The target was the Beta/gamma crystallin 'Greek key' domain-containing protein from Strophariaceae.

Target sequence: MHFTTKFSSLLLAIAASAFPAQAAVVSRHELAELSVVFFDDVSLTGASFSPDSLVQGVCNTLPGTWLDRAESVKVGPGFACTFFEFQGCEGPGTSLSGTVNELPMPSLYDNTESFSCNKQI

Starting nanobody (VHH), numbered sequentially along the chain: QLQLVESGGGLVQAGGSLRLSCTASGSATAMGWFRQGPGKEREFVAYINISEGSTYYADSVKGRFTISRDNAKNTLYLQMNSLKSEDTAVYYCAARGFGDRKVYKVWGKGTRVTVSS

This is the structural model for those sequences.
Amino acid sequence: MHFTTKFSSLLLAIAASAFPAQAAVVSRHELAELSVVFFDDVSLTGASFSPDSLVQGVCNTLPGTWLDRAESVKVGPGFACTFFEFQGCEGPGTSLSGTVNELPMPSLYDNTESFSCNKQI
Amino acid sequence: QLQLVESGGGLVQAGGSLRLSCTASGSATAMGWFRQGPGKEREFVAYINISEGSTYYADSVKGRFTISRDNAKNTLYLQMNSLKSEDTAVYYCAARGFGDRKVYKVWGKGTRVTVSS
């Protein structure tokens, strides 16, 4: 498994308004940290991409090198994410959680462009 | 090879109605409408999954626009009622095709809708 190491350096998230990935804020480690890893082959294989600094309810459009490319995903425990075939979390979306060994075809397999995640209650 | 041809755009007064059409020259698994207003980015309007028949709308058009399809004519429609000036845009038909184990998106050239007050 390869994490993209695009660490936002420093993460200066401490900033007054910041959050996520750093202490920024007190790390709230409650249960699980929101994470999603995209893979360009099925069953969590191939190249991978894990977006940084995810925030619940916030739309994430994938970077250009990952548009229409993912074939499997892993959503971190305690969360579900809605995946969209268009940028900006518009249009029809599909909610998925946990390990997804093959994204639904034809809507999301090699066709996902954005997503947003929320904690499962 | 899937191609899309839009028609039905024009000038209409606020509060009026207009119906857009999009004829596809091949098989699609889903079709939809997007629009781009002056100085704005292209945005989603409505979408239909052809095999399941389910429909989806942007919040800004719910209750005013209706997407539908005539299976025999392979034609997608967008009925636009209660039009507002902010609906002024070039409207694009889009389709999701599938062939040779690949998913692909196709876009039409667009049809212009102008809503005057």

All structures and outcomes here were computed predictions, and none was confirmed by experiment.

The first candidate put lysine in place of Arg96, near the start of the binder's CDR3. Following this replacement, the complex showed severely impaired predicted binding relative to the starting design, which remained the template. Arginine had formed a salt bridge with target Glu85 and rested against target Pro106, hydrogen bonding to its backbone. With lysine, the binder could not be placed reliably. Positive charge alone was apparently no substitute for arginine's reach and broad hydrogen-bonding head.

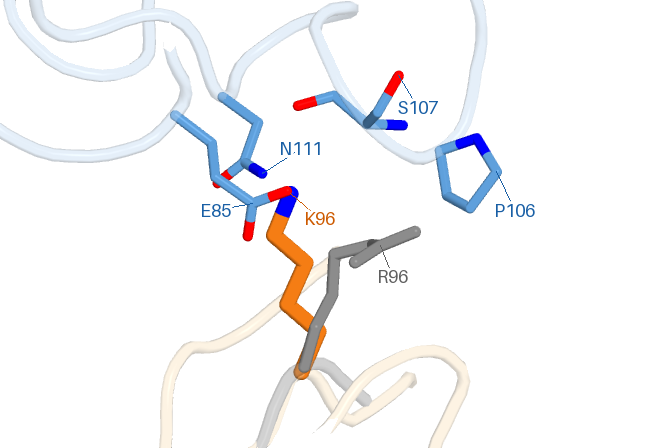
Lysine (orange) in place of binder Arg96 (gray), laid onto the earlier design's pose, with target Glu85, Pro106, Ser107 and Asn111 in blue. In every panel, a dashed line is a polar contact in that particular model; the text follows the consensus of the predictions, so the two can differ.

With aspartate in place of Lys105, late in the binder's CDR3, interaction with the target was predicted to be strongly disfavoured. On the target, lysine had made salt bridges with Asp68 and Glu113, hydrogen bonded to Asn111 and the Glu85 backbone, and leaned on Phe86. The candidate had no dependable binding geometry, plausibly because it brought a negative charge to an already acidic patch.

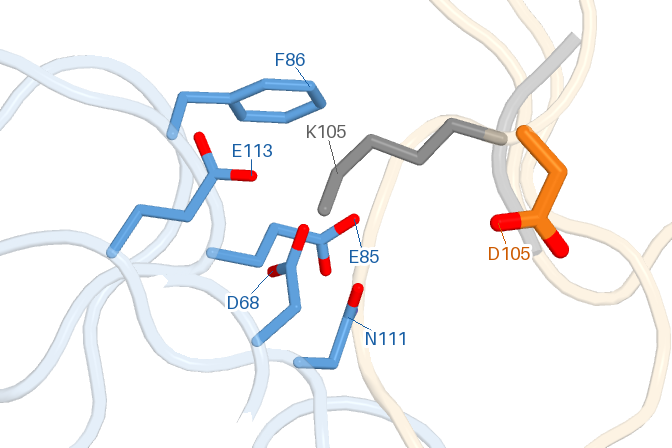
Aspartate in place of binder Lys105, overlaid on the earlier pose beside target Asp68, Glu85, Phe86, Asn111 and Glu113.

The binder with alanine in place of Lys105 was a far weaker predicted hit than the template, and its position on the target was uncertain. Alanine added no repelling charge, so losing lysine's salt bridges, hydrogen bonds and packing seemed sufficient to undermine the interface.

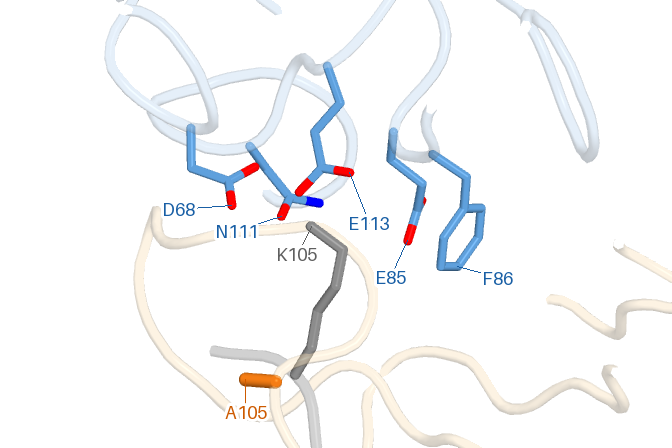
Alanine in place of binder Lys105, overlaid on the earlier pose beside target Asp68, Glu85, Phe86, Asn111 and Glu113.

Following the introduction of glutamine in place of binder Arg96, the complex showed greatly impaired binding in the prediction. No trustworthy arrangement emerged. Glutamine could donate hydrogen bonds, but it was shorter and had no charge to pair with target Glu85. Together with the lysine result, this suggested that arginine's particular shape and chemistry mattered.

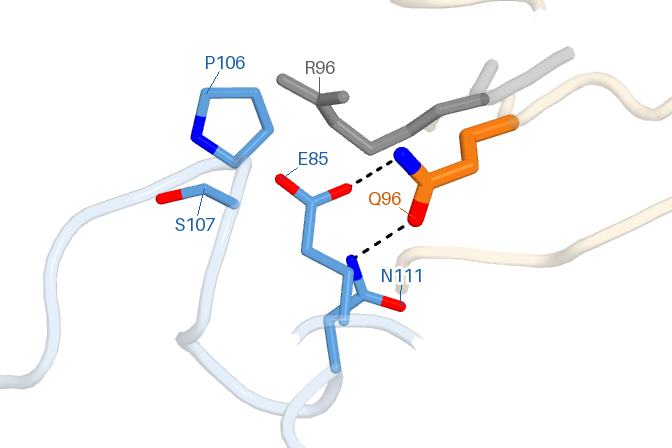
Glutamine in place of binder Arg96, with target Glu85, Pro106, Ser107 and Asn111.

Under the variant with threonine in place of Ala28, in the binder's CDR1, the modelled interaction was essentially unaffected. Neither residue kept in contact with the target, so the added hydroxyl and methyl groups had no evident partner there. The template kept alanine.

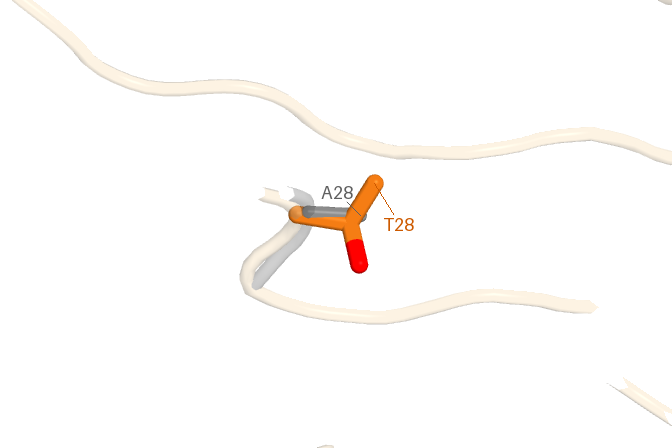
Threonine in place of binder Ala28, with no target residue close enough to draw.

The binder with valine in place of Thr29, the next CDR1 residue, was a weaker predicted hit than the template. Threonine had only grazed target Pro106, yet with valine the docking became uncertain. The two side chains were similar in shape, which pointed to a preference for polarity here, although so faint a contact did not explain the loss.

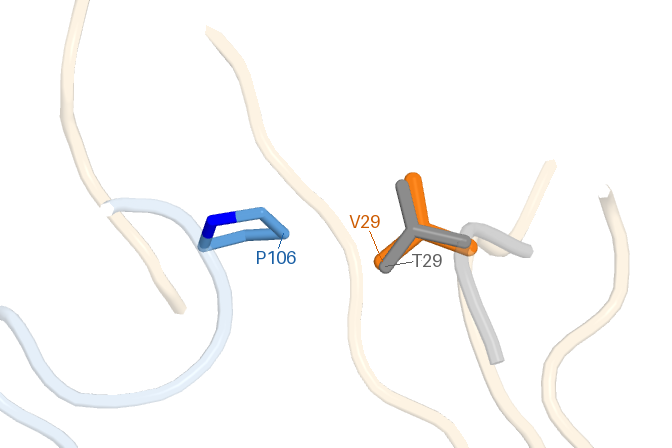
Valine in place of binder Thr29, with target Pro106.

Following the introduction of glutamine in place of Tyr56, on the binder strand after CDR2, the complex showed about the same predicted binding. Tyrosine had lain against target Pro92, and glutamine met both target Gly91 and Pro92. An aromatic ring therefore seemed unnecessary for covering this loop, but the template retained tyrosine.

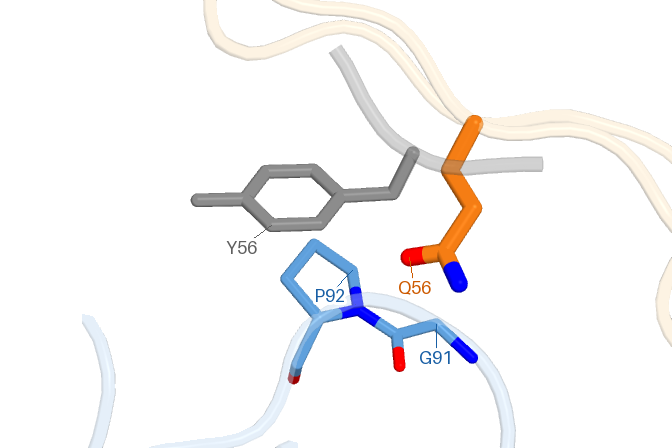
Glutamine in place of binder Tyr56, with target Gly91 and Pro92.

With aspartate in place of Thr29 in the binder's CDR1, interaction with the target was predicted to be favoured, and this candidate became the template. Like threonine, aspartate only brushed target Pro106. Elsewhere, binder Arg96 gained packing against target Glu85, while binder Phe44 lost a backbone hydrogen bond to target Glu90. The result agreed with the polar preference suggested by valine, but the benefit was probably indirect, perhaps through the shape of the loop.

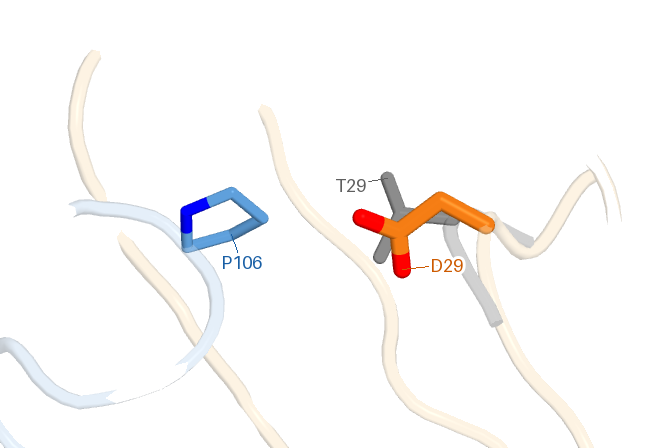
Aspartate in place of binder Thr29, with target Pro106.

The binder with isoleucine in place of Asn49, in CDR2, was a stronger predicted hit than the template and succeeded it. Asparagine had made no lasting target contact, whereas isoleucine just reached target Pro92. Binder Arg96 also stopped resting against target Ser107. A nonpolar side chain may have suited the neighbouring proline ring, though the contact was too light to account securely for the gain.

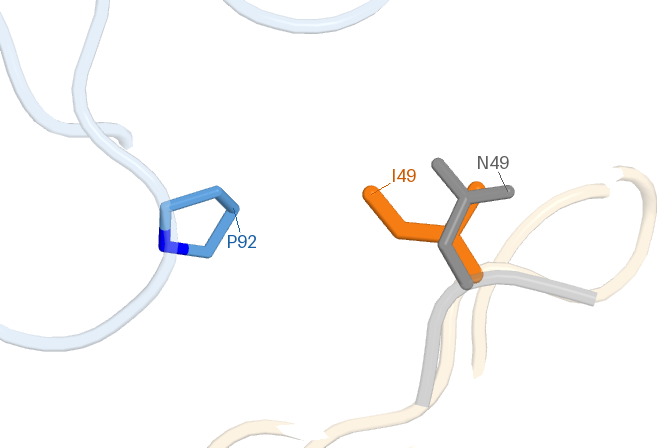
Isoleucine in place of binder Asn49, with target Pro92.

Following the introduction of valine in place of Gly97, in the binder's CDR3, the complex showed improved predicted binding. Valine was carried forward alongside Asp29 and Ile49. Neither glycine nor valine consistently touched the target, and binder Lys105 lost its hydrogen bond to the backbone of target Glu85, so the contacts did not explain the improvement. One possibility was that valine restricted a flexible backbone between two contacting binder residues, Arg96 and Phe98.

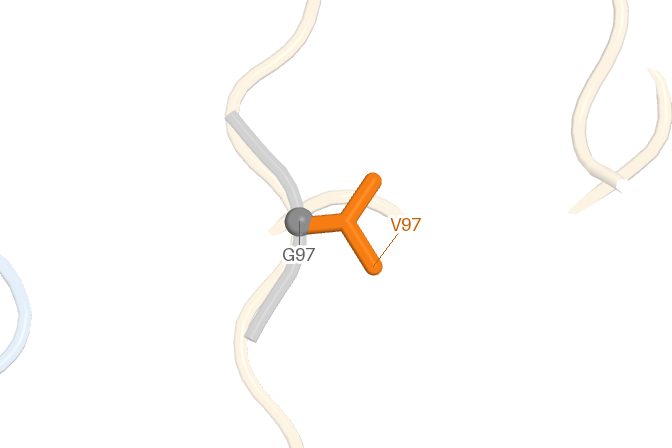
Valine in place of binder Gly97, with no target residue near enough to show.

Under the variant with aspartate in place of Glu52, in the binder's CDR2, the computed interaction was largely unaffected. The replacement kept the charge and shortened a side chain that had no persistent target contact in either form. Glutamate stayed in the template.

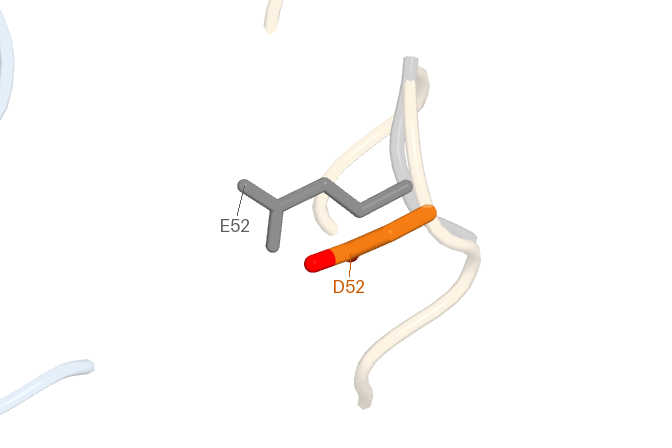
Aspartate in place of binder Glu52, with no target residue close enough to draw.

The binder with glycine in place of Tyr47, on the strand leading into CDR2, was a much weaker predicted hit than the template. Tyrosine had hydrogen bonded to target Glu85 and pressed against target Glu85, Phe86 and Pro92. Without it, no reliable binding mode was found. Glycine removed both the ring and the hydroxyl and may also have loosened the strand, and this candidate could not separate those effects.

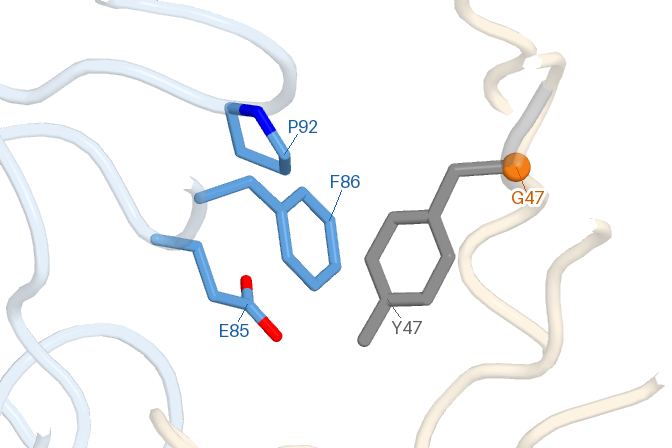
Glycine in place of binder Tyr47, laid onto the earlier pose with target Glu85, Phe86 and Pro92.

Following the introduction of phenylalanine in place of Arg101, midway along the binder's CDR3, the complex showed impaired predicted binding. In the template, arginine formed a salt bridge with target Glu102 and lay along target Met105. Phenylalanine held neither contact, although aromatic rings often pair well with methionine. The position seemed better served by a long, flexible side chain with a positive tip, and arginine was kept.

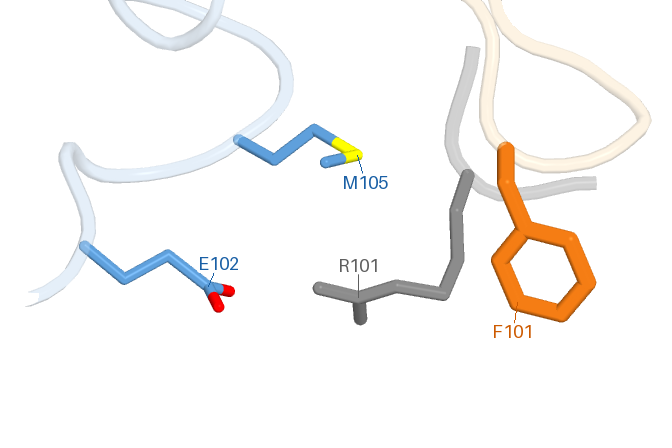
Phenylalanine in place of binder Arg101, with target Glu102 and Met105.

With phenylalanine in place of Val103, also in the binder's CDR3, interaction with the target was predicted to be disfavoured. Valine had nestled against target Pro106 and Asn111, whereas phenylalanine contacted target Met105 and Pro106 and made a backbone hydrogen bond to Asn111. Binder Lys102 gained a salt bridge with target Asp110, and binder Lys105 gained packing against target Glu85 and a hydrogen bond to its backbone. However, packing was lost between binder Phe44 and target Phe86, binder Tyr47 and target Glu85, and binder Phe98 and target Met105. The bulky ring apparently shifted the interface at a cost that the new contacts did not repay.

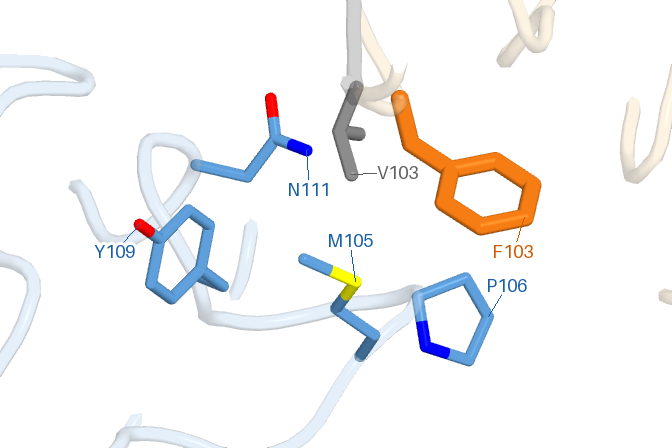
Phenylalanine in place of binder Val103, with target Met105, Pro106, Tyr109 and Asn111.

The binder with proline in place of Val103 was a weaker predicted hit than the template. Proline preserved the contacts with target Pro106 and Asn111, but binder Arg101 lost both its salt bridge with target Glu102 and its contact with target Met105. Proline's constrained backbone may have redirected the loop, an interpretation consistent with the cost of replacing Arg101 directly.

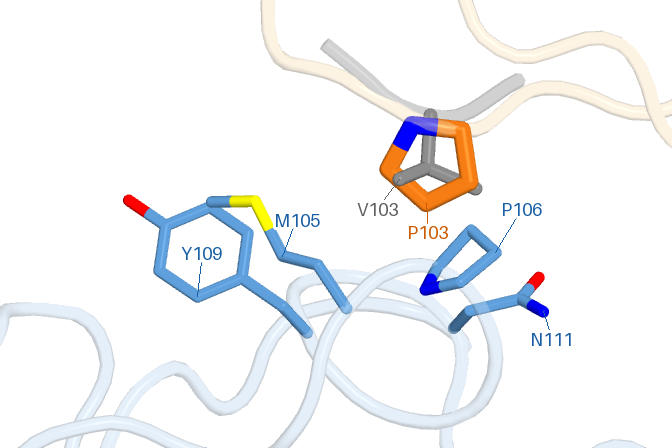
Proline in place of binder Val103, with target Met105, Pro106, Tyr109 and Asn111.

Following the introduction of isoleucine in place of binder Val103, the complex showed essentially unchanged predicted binding. Isoleucine maintained the packing against target Pro106 and Asn111 and also reached target Tyr109. A slightly larger branched side chain seemed to fit, but the extra contact brought no clear advantage and the template kept valine.

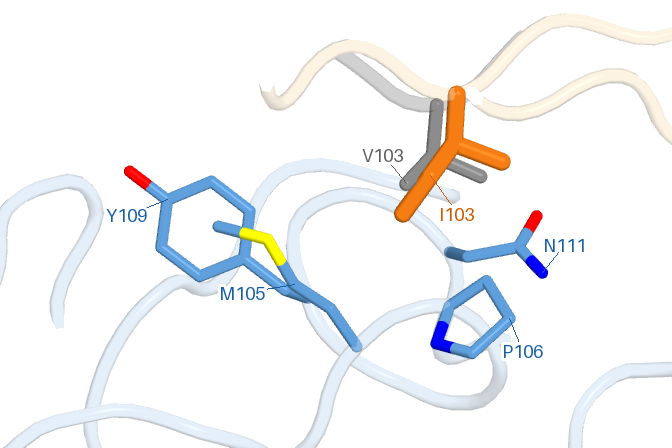
Isoleucine in place of binder Val103, with target Met105, Pro106, Tyr109 and Asn111.

Under the variant with tyrosine in place of binder Arg96, the modelled interaction was heavily disfavoured. The template's arginine sat against target Glu85 and Pro106 and formed a salt bridge with the glutamate, while the tyrosine candidate could not be positioned with confidence. A large, neutral ring appeared no more able than lysine or glutamine to stand in for the guanidinium group.

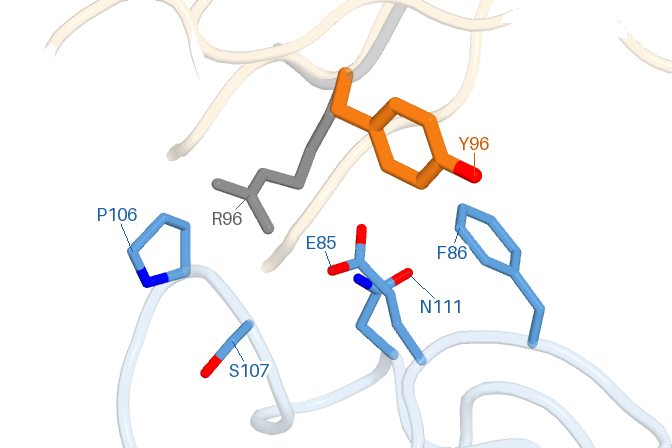
Tyrosine in place of binder Arg96, laid onto the earlier pose with target Glu85, Phe86, Pro106, Ser107 and Asn111.

The best design of the series carried aspartate in place of Thr29, isoleucine in place of Asn49 and valine in place of Gly97. It ranked far above the starting nanobody in predicted binding, and its interface was modelled with confidence.

Final sequence: QLQLVESGGGLVQAGGSLRLSCTASGSADAMGWFRQGPGKEREFVAYIIISEGSTYYADSVKGRFTISRDNAKNTLYLQMNSLKSEDTAVYYCAARVFGDRKVYKVWGKGTRVTVSS

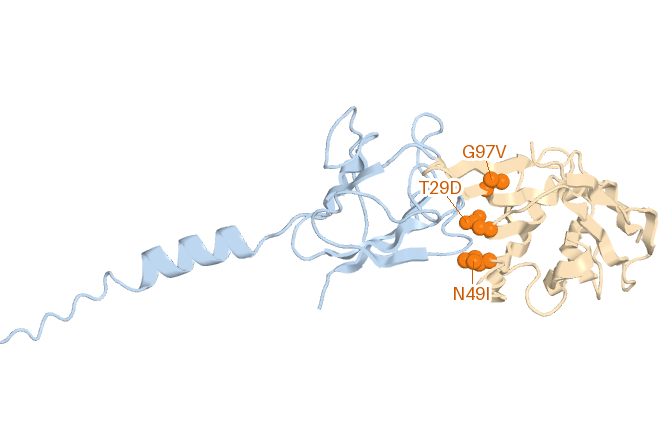
The whole final complex, with the target in pale blue, the binder in pale orange and the side chains that differ from the start as orange spheres.

Overall, the predictions favoured a binder that met the target's acidic loops with positive side chains and covered the nonpolar residues between them. The most sensitive binder positions tested were Arg96, paired with target Glu85; Lys105, engaging target Asp68, Phe86 and Asn111; and Tyr47, offering a hydrogen bond to target Glu85 and a ring to target Phe86 and Pro92. Binder Arg101 added a useful salt bridge with target Glu102, and binder position 103 suited a branched aliphatic residue, valine or isoleucine, against target Pro106 and Asn111. Binder Phe34 and Phe44 covered target Phe86, and binder Phe98 covered target Met105 and Pro106, though these phenylalanines were never varied.

The predicted gains came from binder positions with little or no direct contact, where aspartate was favoured at 29, isoleucine at 49 and valine at 97. The replacements tried at 28, 52 and 56 made little difference. The predictions argued against exchanging Arg96 even for lysine, making position 105 small or acidic, stripping the side chain from 47, or placing valine at 29, phenylalanine at 101, or phenylalanine or proline at 103.